# Mutational analysis of a nanobody designed against a DUF952 protein

A helical phenylalanine, flanked by an arginine and a tyrosine, marks the binding site on the target, a DUF952 domain-containing protein from Chloroflexota. The binder is a 118-residue nanobody. All structures and binding outcomes described here are computational predictions, not measurements.

Target sequence: MSDERPRYIFHLAPAERWHSWPAHTPYLPAEYAADGFVHCTAGEALMLAVANRFYGGTPGPYLLITLDAERLDAPLRWEDSGDDLAPQFPHLYGAIPREAVVAVREAVRAPDGTFQRWGE

Starting nanobody: QVQLVEYGGGSVQAGGYLRLSCVASGSVDIIIKRGWYRQAPGKERELVASIRNNGATNYADSVKGRFTISRDNAKNTVYLQMNSLKPEDTAVYYCAAKRPYYTEPAYWGQGTQVTVSS

In silico complex, binder last:
Amino acid sequence: MSDERPRYIFHLAPAERWHSWPAHTPYLPAEYAADGFVHCTAGEALMLAVANRFYGGTPGPYLLITLDAERLDAPLRWEDSGDDLAPQFPHLYGAIPREAVVAVREAVRAPDGTFQRWGE
Amino acid sequence: QVQLVEYGGGSVQAGGYLRLSCVASGSVDIIIKRGWYRQAPGKERELVASIRNNGATNYADSVKGRFTISRDNAKNTVYLQMNSLKPEDTAVYYCAAKRPYYTEPAYWGQGTQVTVSS
């Protein structure tokens, strides 16, 4: 068995942007304009570490967006992000199509902003 | 794009004080941390102080108790109050901003000179 990429990957989104985005329009995070791709993560535990590394100091509710990689309609590339949490991360070079979203779960945060777990 | 502009540099005698300000403009909603760095001649740029979106601060050991970083979100401005200044604080001070997914600041100001004479 060769090193296979997971079928399901995750994107972390601020709830305000996600819920205000037009429902039948593919989703673009704010960072897309600067980066040219959507940041995704493989694994719920790794996504929690990423959330705490970068968003622990940012107030407000966040959502774990679960994506079916087989339903993406833009290139998905596994690339070195320069971060020591993992050697490579999946980068989506296009918007998130609504058809690829299989679950949306709220992050559970401590009062100090620490991401503790993903909700149900 | 984010642009950062520093104000408030200048010359002061040892024991004096200065307040630096950094005004951010553009796509400021992607910023997760702002900070001040400094670079003295012949030395590497070093972090002086940083502030996260929740107000949490961090300071270099060499400035703890003397410098205070603060913010005014309505003005998209971050301040560095520098008290009890020493000649070794002489440097160009840079405002910097971090965005998600990158360990190094993505945006830098042009810098402002601080000179402390004894």
């Amino acid at each position: 068995m060769s090193d296979e990429r997971p079928r399901y990957i995750f994107h972390l989104a601020p709830a305000e942007r996600w819920h205000s985005w037009p429902a039948h329009t593919p989703y673009l995070p704010a960072e897309y304009a600067a980066d040219g791709f959507v940041h995704c993560t493989a694994g719920e535990a790794l996504m929690l570490a990423v959330a705490n590394r970068f968003y622990g100091g940012t107030p407000g509710p966040y959502l774990l967006i679960t994506l079916d990689a087989e339903r993406l309609d833009a290139p998905l590339r596994w690339e070195d992000s320069g971060d020591d949490l993992a050697p490579q991360f999946p980068h989506l070079y296009g918007a998130i199509p609504r058809e690829a979203v299989v679950a949306v779960r709220e992050a559970v945060r401590a009062p100090d902003g620490t991401f503790q777990r993903w909700g149900e | 794009q984010v642009q950062l502009v520093e104000y408030g540099g200048g010359s002061v005698q040892a024991g004096g004080y200065l307040r630096l300000s950094c005004v951010a403009s553009g796509s400021v909603d992607i910023i997760i941390k702002r900070g001040w760095y400094r670079q003295a001649p012949g030395k590497e740029r070093e972090l002086v102080a940083s502030i996260r979106n929740n107000g949490a601060t961090n300071y270099a050991d060499s400035v703890k108790g003397r410098f205070t970083i603060s913010r005014d979100n309505a003005k998209n401005t971050v301040y560095l109050q520098m008290n009890s200044l020493k000649p070794e604080d002489t440097a160009v001070y840079y405002c910097a901003a971090k965005r998600p997914y990158y360990t190094e600041p993505a945006y830098w100001g042009q810098g402002t000179q601080v000179t402390v004479s004894s």

Numbering is sequential along each chain. Mutations are always in the binder, and each variant is compared with the parent, the best design at that point.

Initially, CDR1 residues I30 and I32 rest on target A30 and F54, while CDR2 residues N53 and N54 hydrogen-bond to the backbone of target G57. In CDR3, R99 forms a salt bridge with target D35, and P100, Y101 and Y102 lie against neighboring target side chains.

## N53H

N53H is predicted to be unfavorable for binding. In the parent, N53 makes a backbone hydrogen bond with target G57 and another hydrogen bond to target T58. The variant has no reliable pose, possibly because the larger imidazole ring fits poorly against this loop.

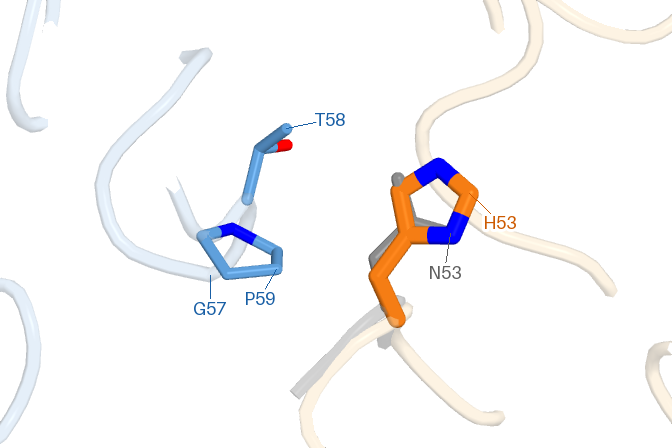
N53H beside target G57, T58 and P59, with the old side chain gray, the new one orange and target residues blue. Dashes in these pictures mark polar contacts in a single prediction; the text goes by what most predictions agree on, which may be fewer bonds.

## P100G

Bearing P100G, the binder is predicted to bind less strongly. P100 lies against target E31 and Y55, whereas the glycine variant cannot be placed with confidence. Losing the ring probably costs both packing surface and CDR3 rigidity.

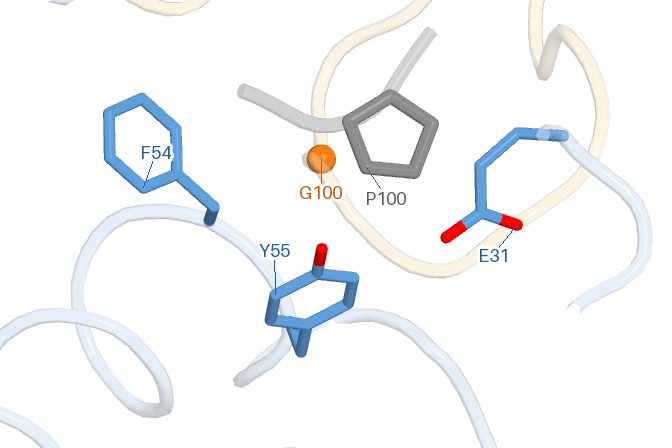
P100G with target E31, F54 and Y55.

## Y101K

If Y101K is made, binding is likely to be much poorer. Y101 nestles among target H39, V50, F54 and Y55, and no dependable pose emerges with lysine. A flexible, charged chain presumably cannot replace a flat ring in this largely aromatic pocket.

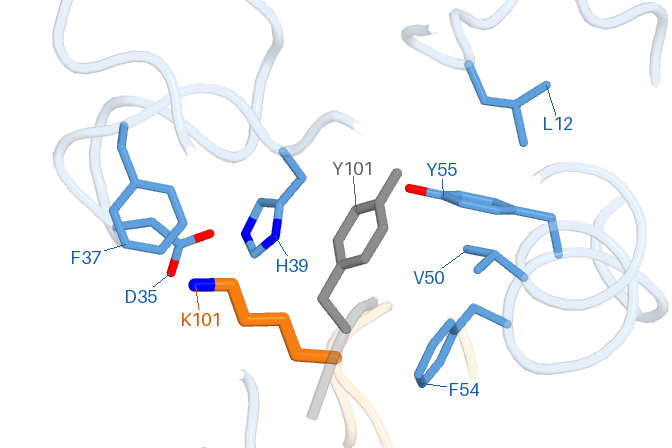
Y101K overlaid on the parent's pose, with target H39, V50, F54 and Y55.

## I32F and Y107F

Carrying I32F and Y107F, the binder forms a much weaker predicted interaction than the parent. I32 packs against target F54, while Y107 only grazes target A34. The variant's placement is uncertain. Crowding at position 32 is plausible, but the two mutations cannot be separated.

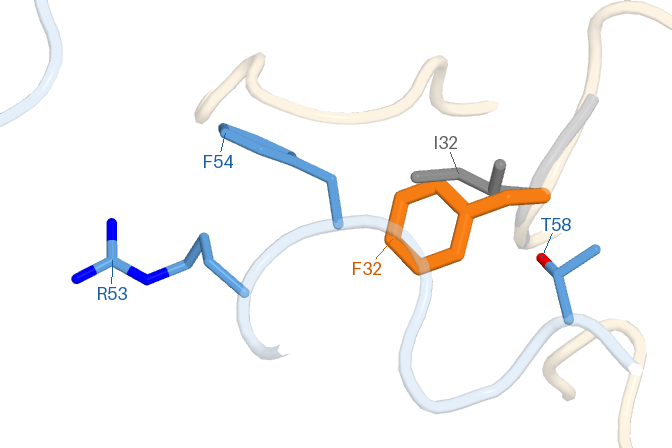
I32F overlaid on the parent's pose, with target R53, F54 and T58.

## R52H

R52H is computed to be strongly unfavorable. Binder R52 merely brushes target N52, R53, G56 and G57, yet histidine leaves the complex without a credible pose. Such light contacts do not explain the size of the loss.

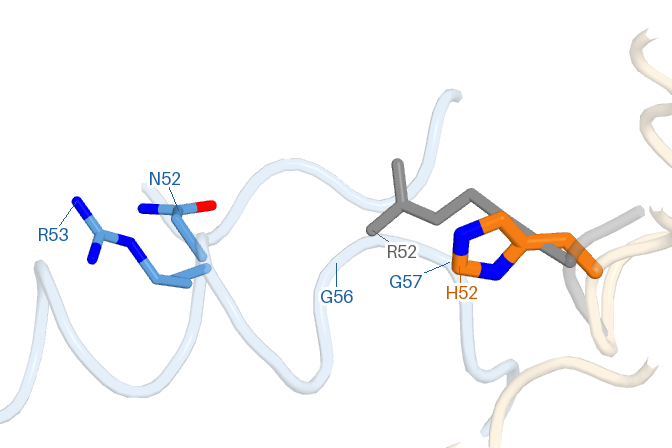
R52H with target N52, R53, G56 and G57.

## D29E

With D29E, the binder is expected to bind more strongly. D29 in CDR1 has no persistent target contact, whereas E29 just reaches target A30. The extra methylene may extend the edge of the interface without changing the charge, although the new contact is slight. D29E is carried forward.

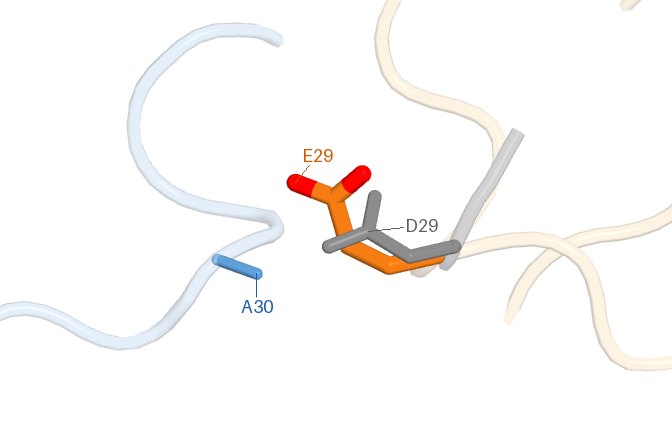
D29E with target A30.

## T103D

If T103D is made, binding is likely to be better. T103 in CDR3 only skims target G82 and D83. D103 forms a salt bridge with target R53, makes a backbone hydrogen bond with target G82 and packs against target D83. Binder Y102 also gains contact with target G82 but loses its hydrogen bond to target D35.

The new charge pair and backbone bond probably outweigh both that loss and the like charge of nearby target D84. T103D joins D29E in the parent.

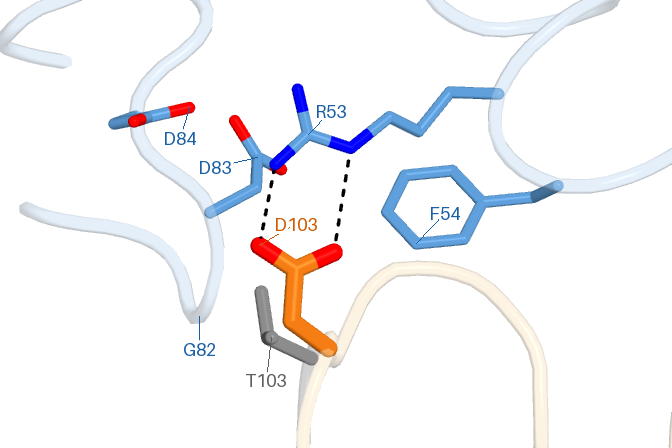
T103D with target R53, G82, D83 and D84.

## N54L

Carrying N54L, the binder has a weaker modelled interaction than the parent. Leucine retains the backbone bond to target G57 and the packing on G57 and P59, and adds target T58. In CDR3, Y102 regains its bond to target D35 but leaves target G82, and D103 draws away from target D83 and D84.

The local contacts do not account for the decline. Asparagine may simply suit the shape of this binder turn better.

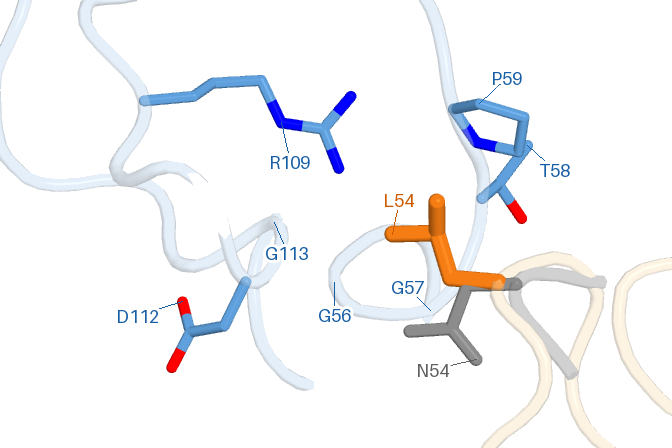
N54L with target G57, T58 and P59.

## R52K and N54L

Together, R52K and N54L are predicted to be unfavorable. K52 lies against target G57, as R52 does in this parent, and L54 again adds target T58. Y102 again bonds to target D35, while D103 withdraws from target D83 and D84. Because N54L is unfavorable alone, it may be responsible here too.

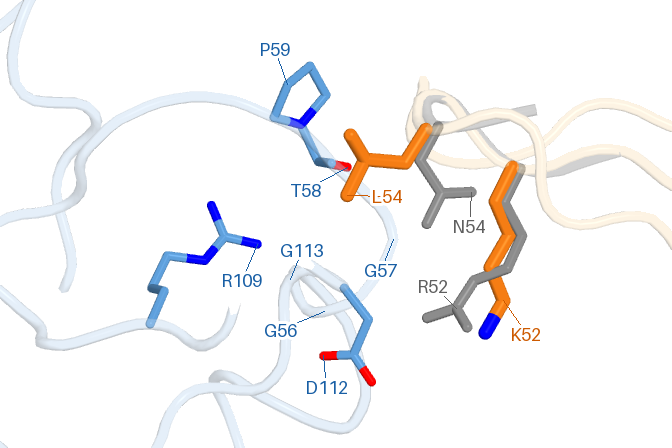
N54L and R52K with target G56, G57, T58 and P59.

## N53D

Bearing N53D, the binder is predicted to bind far less strongly. The hydrogen bonds to target G57 and T58 give way to glancing contacts, and binder N54 loses target P59. Aspartate matches asparagine in size but is charged and lacks a side-chain donor. Taken with N53H, this suggests that the loop needs a compact, neutral amide.

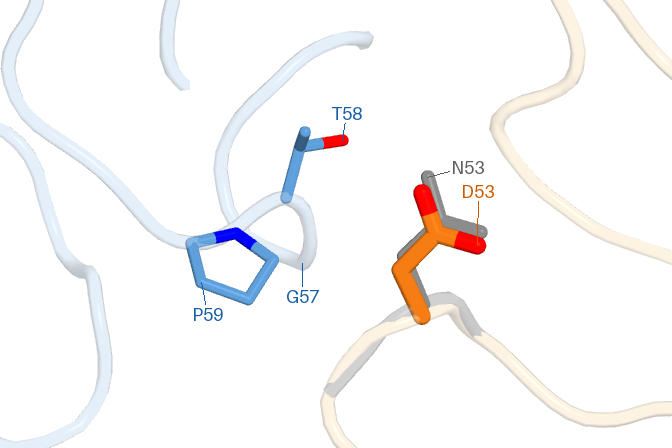
N53D with target G57, T58 and P59.

## Y101N

If Y101N is made, binding is likely to be much poorer. The tyrosine's contacts with target H39, V50, F54 and Y55 give way to an unresolved pose. Asparagine is neutral, so the similar result with lysine points to loss of the ring more than to charge alone.

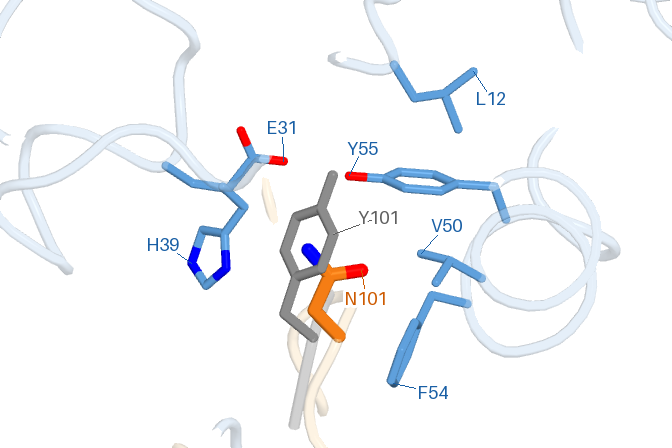
Y101N overlaid on the parent's pose, with target H39, V50, F54 and Y55.

## I32L

With I32L, the predicted interaction is much weaker than the parent's. Leucine keeps the contact with target F54 and also reaches target Y55, which binder Y101 no longer touches. This exchange does not clearly explain so large a loss. Since the two residues are isomers, the position appears sensitive to shape.

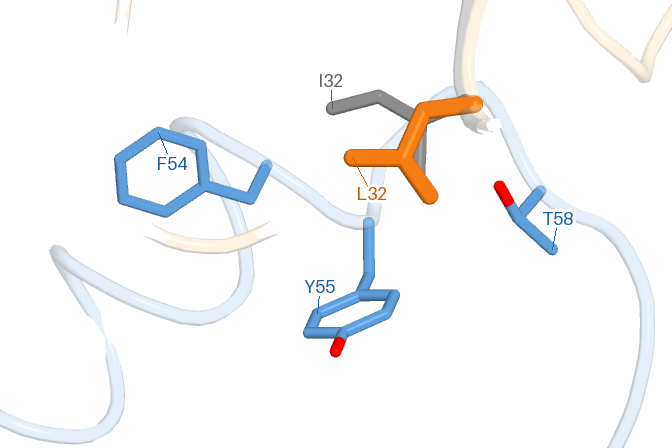
I32L with target F54, Y55 and T58.

## Y102M

Y102M has essentially no predicted effect. Y102 rests on target H39 and G82, whereas methionine only brushes target F54, and D103 moves away from target D83 and D84. This tyrosine seems dispensable, unlike Y101. The parent is retained.

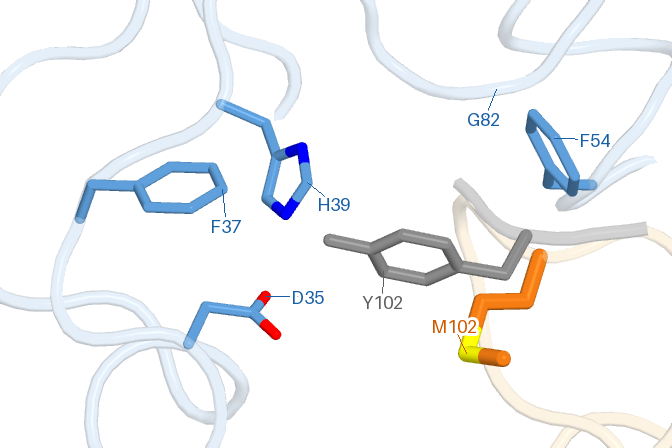
Y102M with target H39, F54 and G82.

## R52K and Y102K

Bearing R52K and Y102K, the binder is predicted to bind more strongly. K52 touches target G57 more lightly than arginine does, and K102 gives up target H39 and G82 for a faint contact with target F54. Y101 trades target Y55 for E31, and D103 leaves target D83 and D84 while keeping its salt bridge.

A positive charge at 102 may complement the acidic target surface around D35, but no new salt bridge appears and neither mutation is tested alone. Both are carried forward.

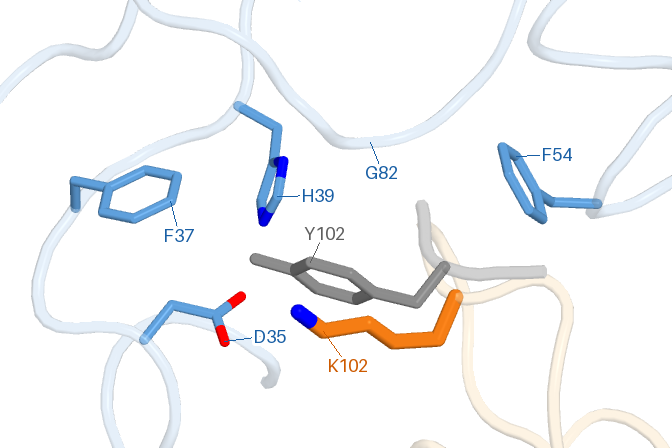
Y102K with target D35, H39, F54 and G82.

## K52N and Y101S

If K52N and Y101S are made, binding is likely to be far poorer. In the parent, K52 grazes target G57, and Y101 packs among target E31, H39, V50 and F54. The variant finds no convincing pose. Serine would leave the pocket largely empty, consistent with the other Y101 replacements, although K52N may contribute.

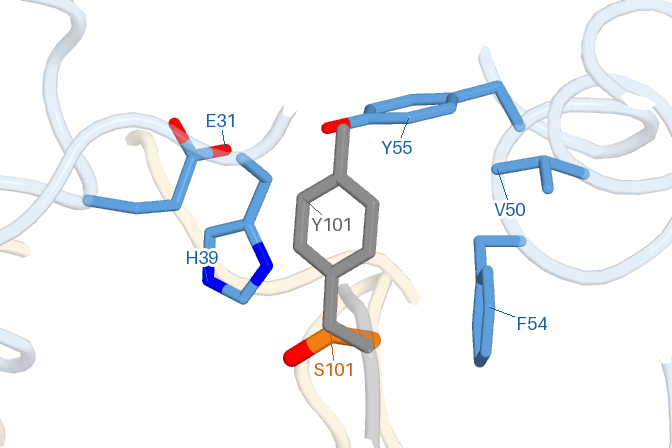
Y101S overlaid on the parent's pose, with target E31, H39, V50 and F54.

## I32V and D103Q

Carrying I32V and D103Q, the binder forms a weaker computed interaction than the parent. The shorter valine only skims target F54 and T58, and Q103 rests on target R53 without a salt bridge. Binder E29 loses target A30, while Y101 regains target Y55. Looser packing, the missing charge pair or both could underlie the decline.

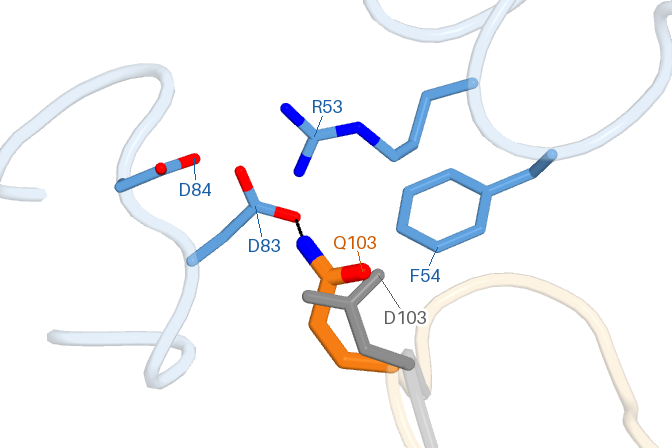
D103Q with target R53, F54, D83 and D84.

## I32R and Y107N

The combination of I32R and Y107N is predicted to be strongly unfavorable. I32 contacts target F54 and Y107 lightly touches target A34, but the variant cannot be positioned reliably. A long, charged side chain probably suits the phenylalanine poorly, though the effect of Y107N is not isolated.

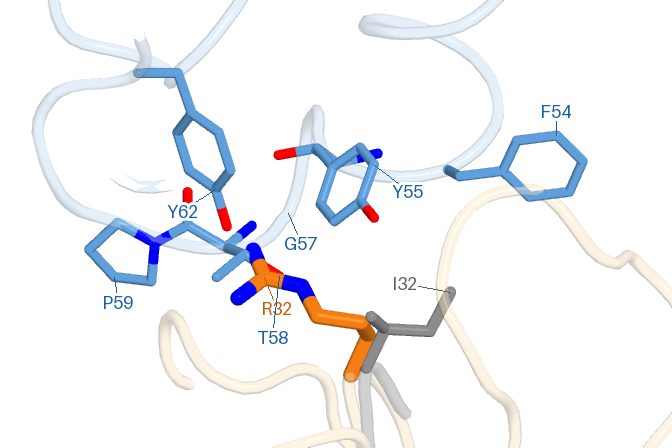
I32R overlaid on the parent's pose, with target F54, Y55 and T58.

## Overall best design

The best design carries D29E, R52K, Y102K and T103D. It is predicted to bind far better than the starting nanobody, and its interface is modelled with confidence.

Final sequence: QVQLVEYGGGSVQAGGYLRLSCVASGSVEIIIKRGWYRQAPGKERELVASIKNNGATNYADSVKGRFTISRDNAKNTVYLQMNSLKPEDTAVYYCAAKRPYKDEPAYWGQGTQVTVSS

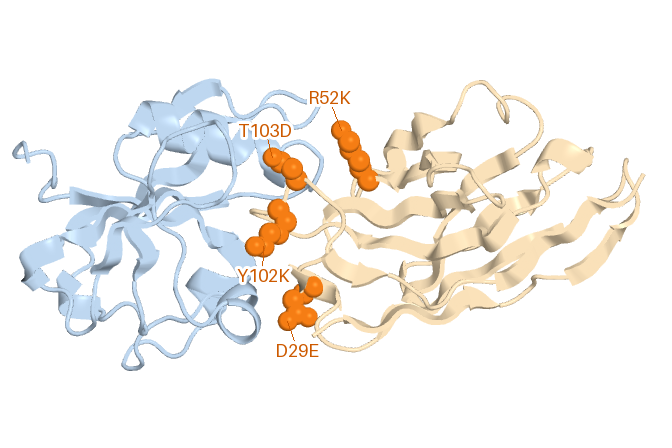
The final complex, with the target pale blue, the binder pale orange and side chains that differ from the start as orange spheres.

## What the target wants from a binder

The predictions favor a preserved core around target F54: tyrosine at binder position 101 to fill the pocket, proline at 100 against target E31 and Y55, and isoleucine at 32. Along the target's G57–P59 loop, they favor asparagines at 53 and 54.

Around that core, they favor aspartate at 103 opposite target R53 and glutamate at 29 beside target A30. Lysines at 52 and 102 are favored as a pair, and position 102 needs no ring. Binder R99 pairs with target D35 and I30 packs against target A30 and E31, although neither is varied.

The predictions argue against removing the ring at 100 or 101, reshaping I32, placing histidine at 52 or 53, and introducing a negative charge at 53. Added hydrophobic contact is no guarantee of improvement, since leucine at either 32 or 54 touches more of the target yet weakens predicted binding.